# Editing a minibinder against a cyanobacterial helix-turn-helix regulator

The target was a helix-turn-helix transcriptional regulator from Cyanophyceae.

Target sequence: MQAQDFQPTAIANRDITGIDAWDTCDNRHSTIACPTSEVLDLIAHKWTVQIIYYLHQQRVLRFRQLHRLVAPITQKELTKRLRKLESVGLINRTAYAEVPPRVEYQLTELGLTLVQPLAVLAQWAEDNLDTIKAHQSQNQNID

Starting binder sequence: GRKEYILNIRYSKKHRPFGRLFALLFILEDPDAEIVDVTDNSIRIRYDADDPPPPLTIEFDLD

All structures and outcomes here were computed, so each verdict reflects a predicted interface and not a measurement.

## Variant 1: Ile35His

Binder Ile35, on the second strand, was changed to histidine. It had rested against target Leu129 and Lys133, with its backbone hydrogen-bonded to Gln136.

The modelled interface deteriorated, and the starting design remained the parent. The variant could not be placed reliably on the target. A polar ring probably suited the leucine and the lysine's hydrocarbon stem less well than an aliphatic side chain did.

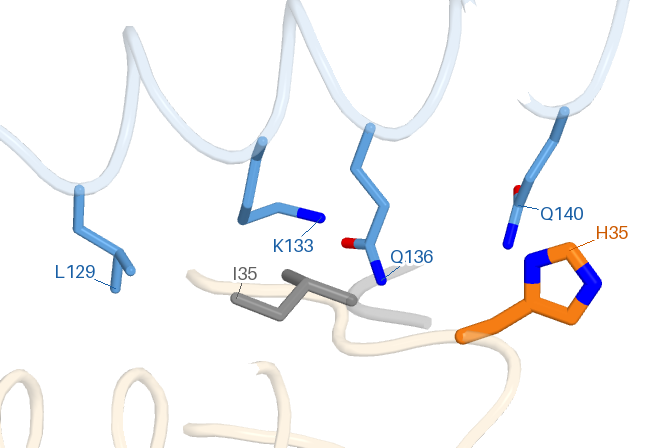
Ile35His, with the old side chain in gray, the new one in orange, and target Leu129, Lys133, Gln136 and Gln140 in blue. Each close-up shows one of several predicted models, with close polar atoms joined by dashes; the discussion ignores those that don't recur across predictions.

## Variant 2: Leu24Phe

Phenylalanine replaced binder Leu24, a first-helix residue that lay against target Trp124.

The calculation showed no real preference, so the parent was retained. Phe24 kept the Trp124 contact and reached target Ile132, while binder Pro55 met target Ala71. There appeared to be room for a ring, but the added contacts brought no clear benefit.

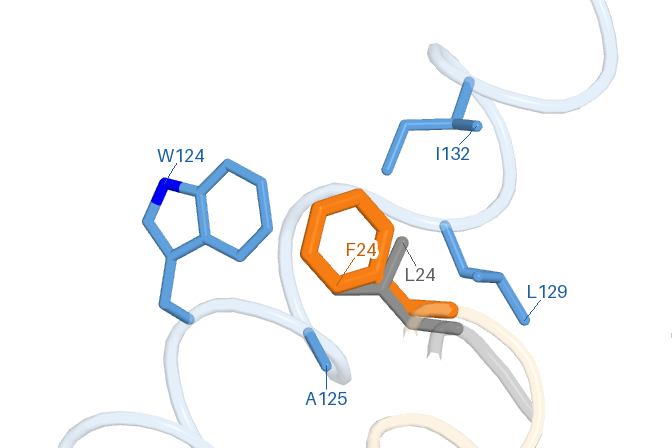
Leu24Phe beside target Trp124, Ala125, Leu129 and Ile132.

## Variant 3: Phe22Gln

Binder Phe22, which packed from the first helix against target Lys46, Trp47 and Gln50, became glutamine.

This edit was disfavored by the calculation and was dropped. Gln22 hydrogen-bonded to the backbone of target Lys46 but gave up the ring's packing. Binder Glu29 also lost its contact with target His45 and its salt bridge to Lys46. The new hydrogen bond apparently could not make up for these losses.

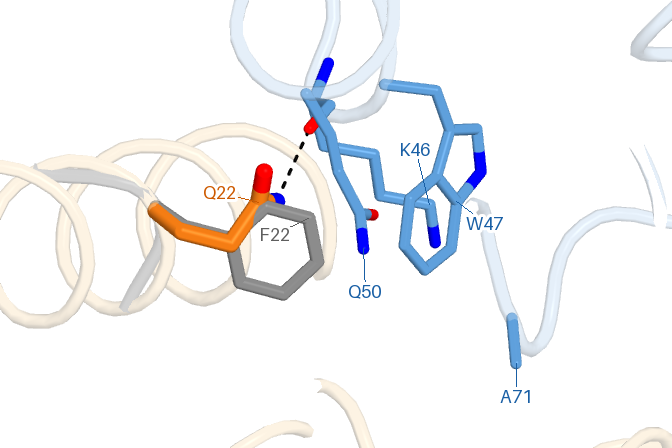
Phe22Gln with target Lys46, Trp47, Gln50 and Ala71.

## Variant 4: Leu25Glu

Glutamate took the place of binder Leu25, on the first helix, where the leucine had touched target Lys46 and Val49.

The modelled interface deteriorated sharply, and the parent stood. No dependable arrangement of the complex emerged. Although a lysine was nearby, the likely problem was the cost of stripping water from a carboxylate to put it beside the target's valine.

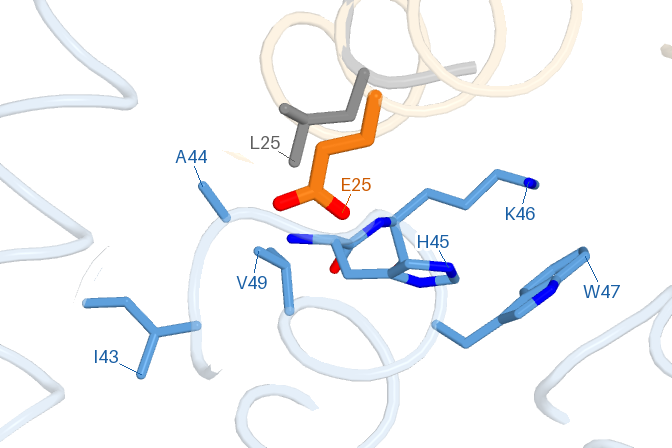
Leu25Glu laid onto the parent's pose, near target Ala44, His45, Lys46 and Val49.

## Variant 5: Val38Ile

On the second strand, binder Val38 was lengthened to isoleucine. The valine had contacted target Lys133.

The modelled interface improved, and this variant became the parent. Ile38 still touched Lys133 and now reached target Leu129 and Asp130 as well. The extra carbon probably let the strand pack more fully against this target helix.

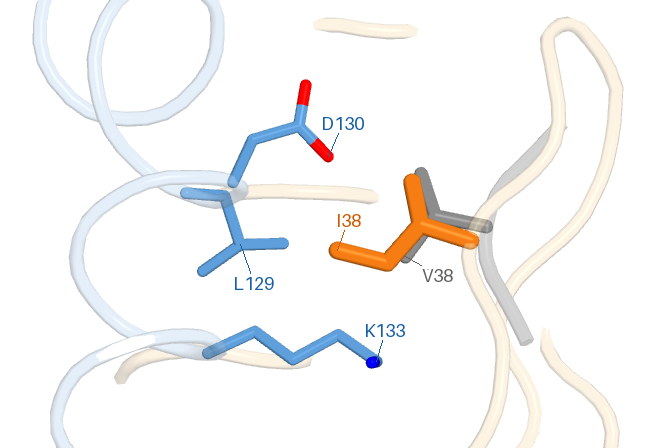
Val38Ile against target Leu129, Asp130 and Lys133.

## Variant 6: Phe22Pro/Phe26Glu/Ile35Val/Leu62Phe

Four binder residues changed together. On the first helix, Phe22 (against target Lys46, Trp47 and Gln50) became proline, and Phe26 (against target Lys46) became glutamate. Strand residue Ile35 (at target Leu129, Lys133 and Gln136) became valine, and loop residue Leu62 (at target Tyr54, Gln58 and Leu69) became phenylalanine.

The set was strongly disfavored by the calculation and was discarded. The binder's placement was too uncertain to yield contacts. Proline lacks the backbone NH that a helix uses for hydrogen bonding, making it a plausible cause, but its effect was not isolated.

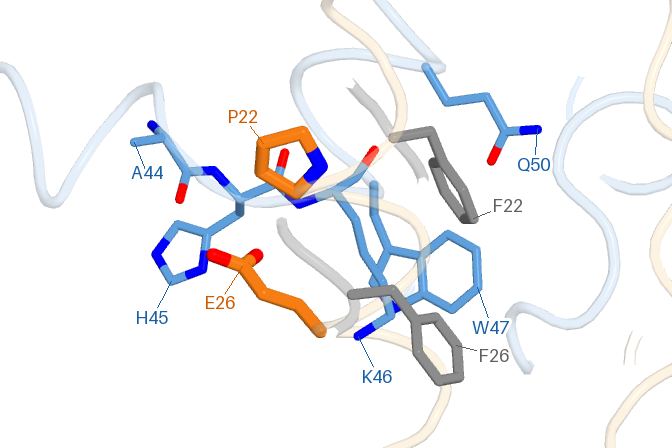
Phe22Pro/Phe26Glu superimposed on the parent's pose, with target His45, Lys46, Trp47 and Gln50.

## Variant 7: Glu34Val

Binder Glu34, a second-strand residue touching target Gln136, was exchanged for valine.

The modelled interface was essentially unchanged, and the edit was not kept. Val34 touched the same glutamine, suggesting that this contact did not depend on a negative charge.

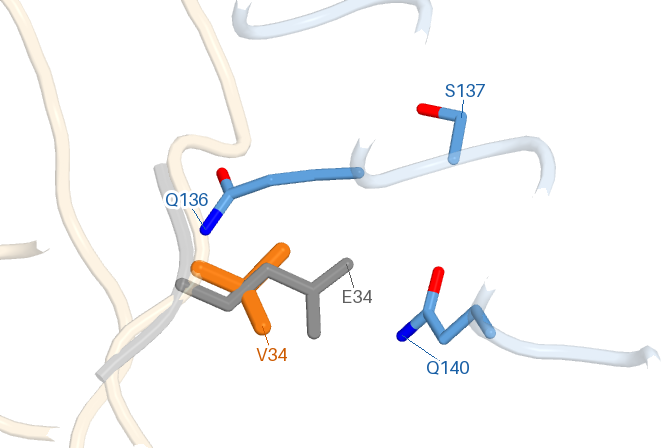
Glu34Val near target Gln136, Ser137 and Gln140.

## Variant 8: Ile38Leu

Binder Ile38, lying against target Leu129, Asp130 and Lys133, was swapped for its isomer leucine.

Neither was clearly favored by the calculation, so isoleucine stayed. Leu38 met the same target residues. Elsewhere, binder Glu34 gained a contact with target Gln140, and binder Ile43 lost its contact with target Leu129. Hydrophobic reach seemed to matter more at position 38 than where the side chain branched.

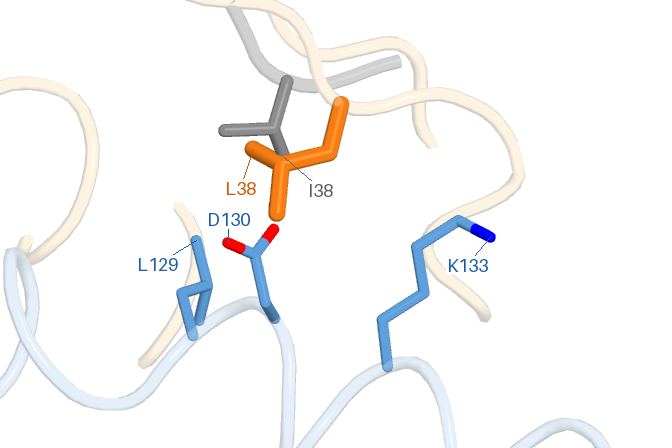
Ile38Leu alongside target Leu129, Asp130 and Lys133.

## Variant 9: Arg20Phe/Leu24Arg/Leu25Tyr/Leu56Val

Binder Arg20 became phenylalanine, after lying along target Ala125, Glu126 and Leu129 and engaging Glu126 through a salt bridge and a hydrogen bond to its backbone. On the same binder helix, Leu24 (against target Trp124) became arginine, and Leu25 (against target Ala44, Lys46 and Val49) became tyrosine. Binder loop residue Leu56, which had no consistent target partner, became valine.

A large deterioration of the modelled interface followed, and the parent was kept. The prediction gave no trustworthy placement. Putting charge at position 24 or bulk at position 25 may have disrupted nonpolar packing, though the edits could not be judged separately.

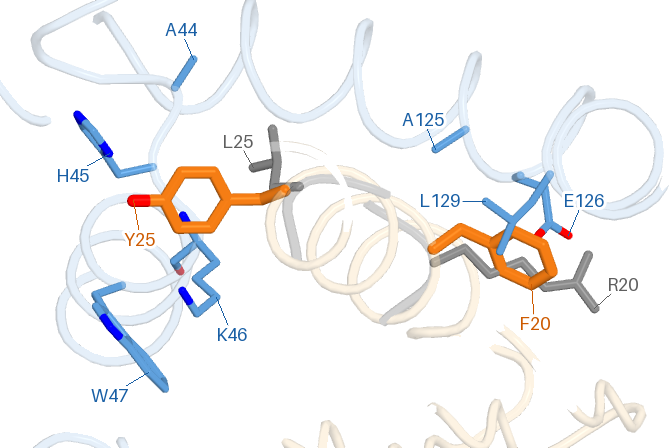
Arg20Phe/Leu25Tyr laid onto the parent's pose, with target Ala44, Lys46, Ala125, Glu126 and Leu129.

## Variant 10: Phe22Leu/Leu24Ala/Ile27Leu/Glu29Phe

These edits all fell on the binder's first helix. Phe22 (at target Lys46, Trp47 and Gln50) became leucine, Leu24 (at target Trp124) became alanine, and Ile27 (grazing target Ile132 and Gln136) became leucine. Phenylalanine replaced Glu29, which had touched target His45 and bonded to both the charged tip and the backbone of Lys46.

The combination was heavily disfavored by the calculation and was set aside. With no reliable model of the complex, the cause remained open. Smaller side chains at positions 22 and 24 and removal of the salt bridge could each have contributed.

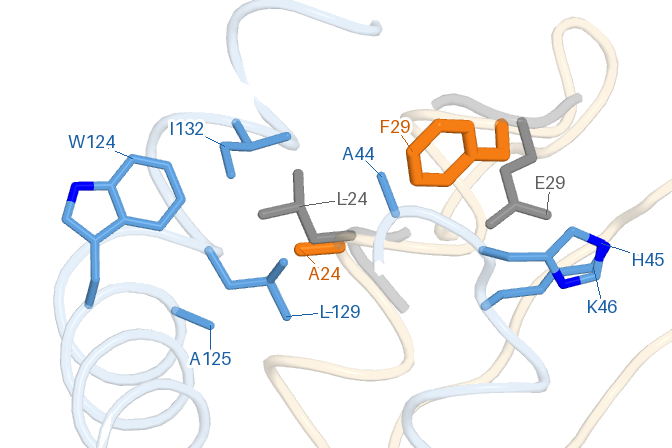
Leu24Ala/Glu29Phe with target His45, Lys46, Trp124 and Ala125.

## Variant 11: Phe60Tyr

Binder Phe60, on the fourth strand against target Gln50 and Tyr53, gained a hydroxyl to become tyrosine.

The modelled interface held about level, leaving the parent in place. Tyr60 preserved the packing and added a hydrogen bond to target Gln50. That bond may only have repaid the cost of displacing water from the polar groups.

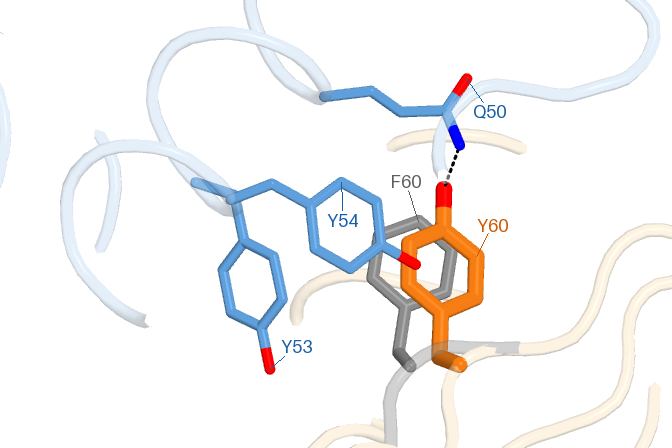
Phe60Tyr beside target Gln50, Tyr53 and Tyr54.

## Variant 12: Leu25Val/Phe26Tyr/Ile38Thr/Leu62Phe

On the binder's first helix, Leu25 (at target Ala44, Lys46 and Val49) became valine, and Phe26 (at target Lys46) became tyrosine. Binder Ile38 (at target Leu129, Asp130 and Lys133) became threonine, and binder Leu62 (at target Tyr54, Gln58 and Leu69) became phenylalanine.

The modelled interface deteriorated greatly, and none of the edits was carried forward. Val25 no longer reached target Val49, and Thr38 only brushed Asp130 and Lys133. Tyr26 stayed on target Lys46, while Phe62 lay against target Tyr53, Tyr54, Gln57 and Gln58. Binder Glu29 lost its salt bridge to Lys46, although binder Arg20 gained one to target Asp130. Thinner packing at positions 25 and 38 was a plausible explanation, but no single edit could be blamed.

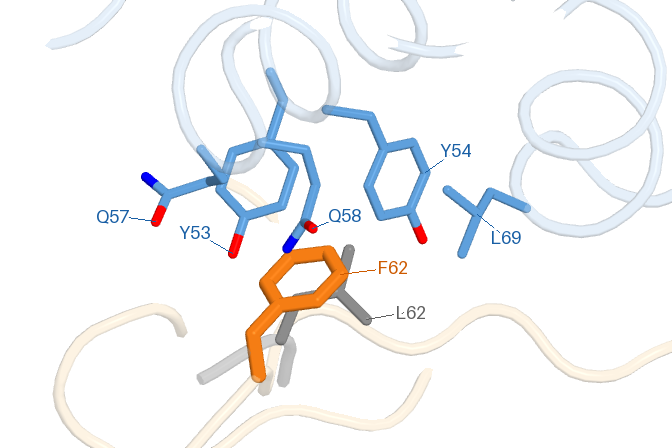
Leu62Phe among target Tyr53, Tyr54, Gln57, Gln58 and Leu69.

## Variant 13: Glu29Leu

Leucine replaced binder Glu29 on the first helix. The glutamate had touched target His45, formed a salt bridge with Lys46 and hydrogen-bonded to that lysine's backbone.

The edit was disfavored by the calculation, so glutamate was retained. Leu29 rested on target Ala44 instead. Along the helix, binder Leu24 gained contacts with target Ala125 and Leu129, while binder Leu21 parted from Ala125 and binder Leu25 from Lys46. The carboxylate had probably helped hold the helix in position through bonds that leucine cannot make.

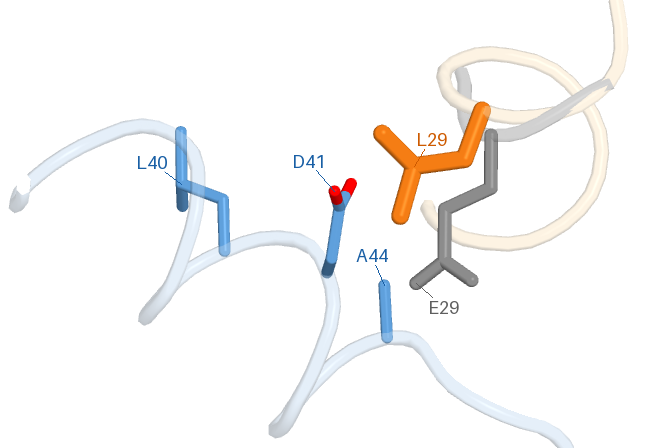
Glu29Leu with the parent laid onto the new pose, near target Leu40, Asp41 and Ala44.

## Variant 14: Leu25Asp

Binder Leu25, packed against target Ala44, Lys46 and Val49, was changed to aspartate.

The modelled interface deteriorated severely, and the leucine stayed. As with glutamate, the binder could not be positioned with confidence. Both results suggested that this site called for nonpolar packing and accommodated an acid poorly.

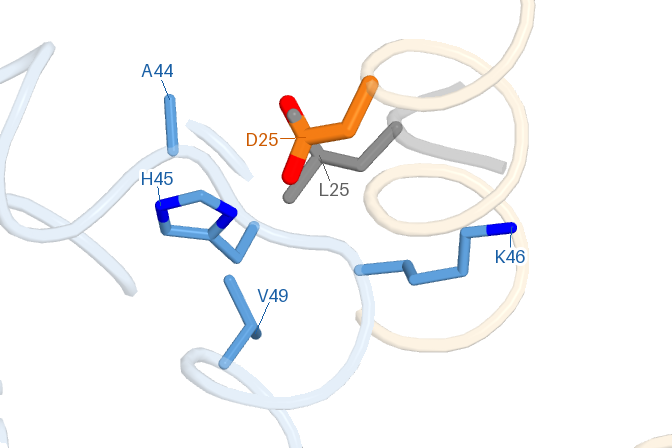
Leu25Asp superimposed on the parent's pose, with target Ala44, His45, Lys46 and Val49.

## Variant 15: Arg20Ser

Binder Arg20, on the first helix, was shortened to serine. It had contacted target Ala125, Glu126 and Leu129, with a salt bridge to Glu126 and a hydrogen bond to its backbone.

This variant was favored by the calculation and became the parent. Ser20 still touched Ala125 and Glu126 but lacked the polar bonds and the Leu129 contact. The contacts did not explain the gain. Possibly the long, flexible arginine cost more to confine than its bonds returned.

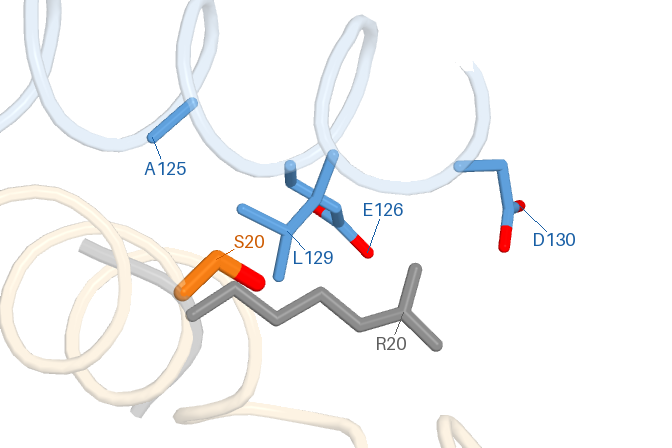
Arg20Ser next to target Ala125, Glu126, Leu129 and Asp130.

## Variant 16: Phe18Trp/Phe22Tyr/Val36Gln/Ile58Val

On the binder's first helix, Phe18 (at target Tyr53, Leu118, Ala119 and Ala122) became tryptophan, and Phe22 (at target Lys46, Trp47 and Gln50) became tyrosine. On its strands, Val36 (grazing target Lys133) became glutamine, and Ile58 (at target Ala71 and Pro72) became valine.

The modelled interface improved, and all four edits were kept. Trp18 reached target Val49, giving up Ala122 but retaining its other partners. Tyr22 stayed on target Lys46 and Gln50 and left Trp47. Gln36 remained at the edge of contact with target Lys133, and Val58 only skimmed target Gln50 and Ala71. The larger ring at position 18 may have fitted better between the target's helices, but no variant tested it alone.

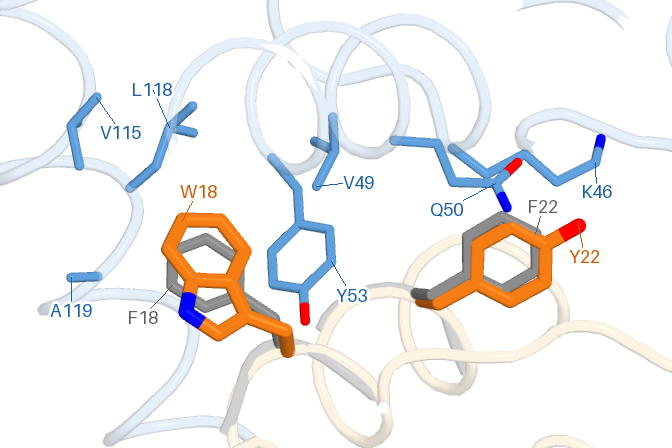
Phe18Trp/Phe22Tyr with target Lys46, Val49, Gln50, Tyr53, Leu118 and Ala119.

## The final design

The best design overall was variant 16, which carried Phe18Trp/Arg20Ser/Phe22Tyr/Val36Gln/Val38Ile/Ile58Val relative to the start. It was strongly favored by the calculation over the starting design, and its interface was predicted with confidence.

Final binder sequence: GRKEYILNIRYSKKHRPWGSLYALLFILEDPDAEIQDITDNSIRIRYDADDPPPPLTVEFDLD

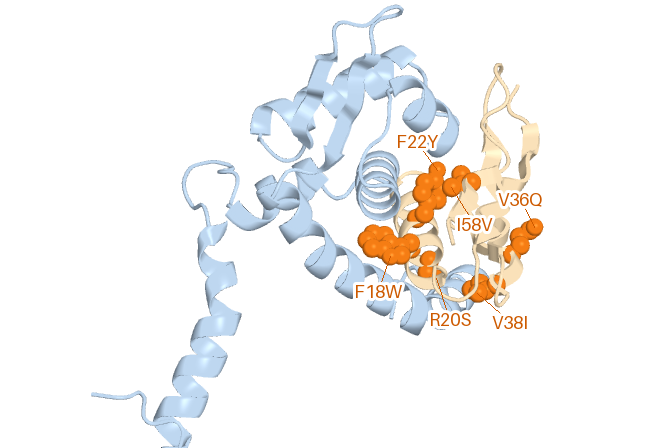
The whole final complex, with the target in pale blue, the binder in pale orange and side chains that differ from the start as orange spheres.

## What this target wants from a binder

The predictions favored a largely nonpolar helix face, formed by binder positions 18, 21, 22, 24 and 25, spanning the target from Lys46, Val49 and Tyr53 to Leu118, Ala122 and Trp124. Position 25 did best with leucine, and either acid there was strongly disfavored. Position 22 suited an aromatic ring better than glutamine, position 24 accepted leucine or phenylalanine, and tryptophan at 18 was supported only as part of a group of edits.

Beside that face, the predictions favored glutamate at binder position 29, paired with target Lys46, but preferred a small serine to a salt-bridging arginine at position 20. On the second strand, they favored aliphatic side chains against target Leu129 and Lys133: isoleucine at 35, and isoleucine or leucine at 38. Position 34 tolerated glutamate or valine, and position 60 took phenylalanine or tyrosine against target Gln50 and Tyr53.

By these predictions, the things to avoid were an acid at binder position 25, histidine at 35, glutamine at 22 and a hydrophobic replacement for the carboxylate at 29. An added contact or hydrogen bond did not by itself ensure a better modelled interface.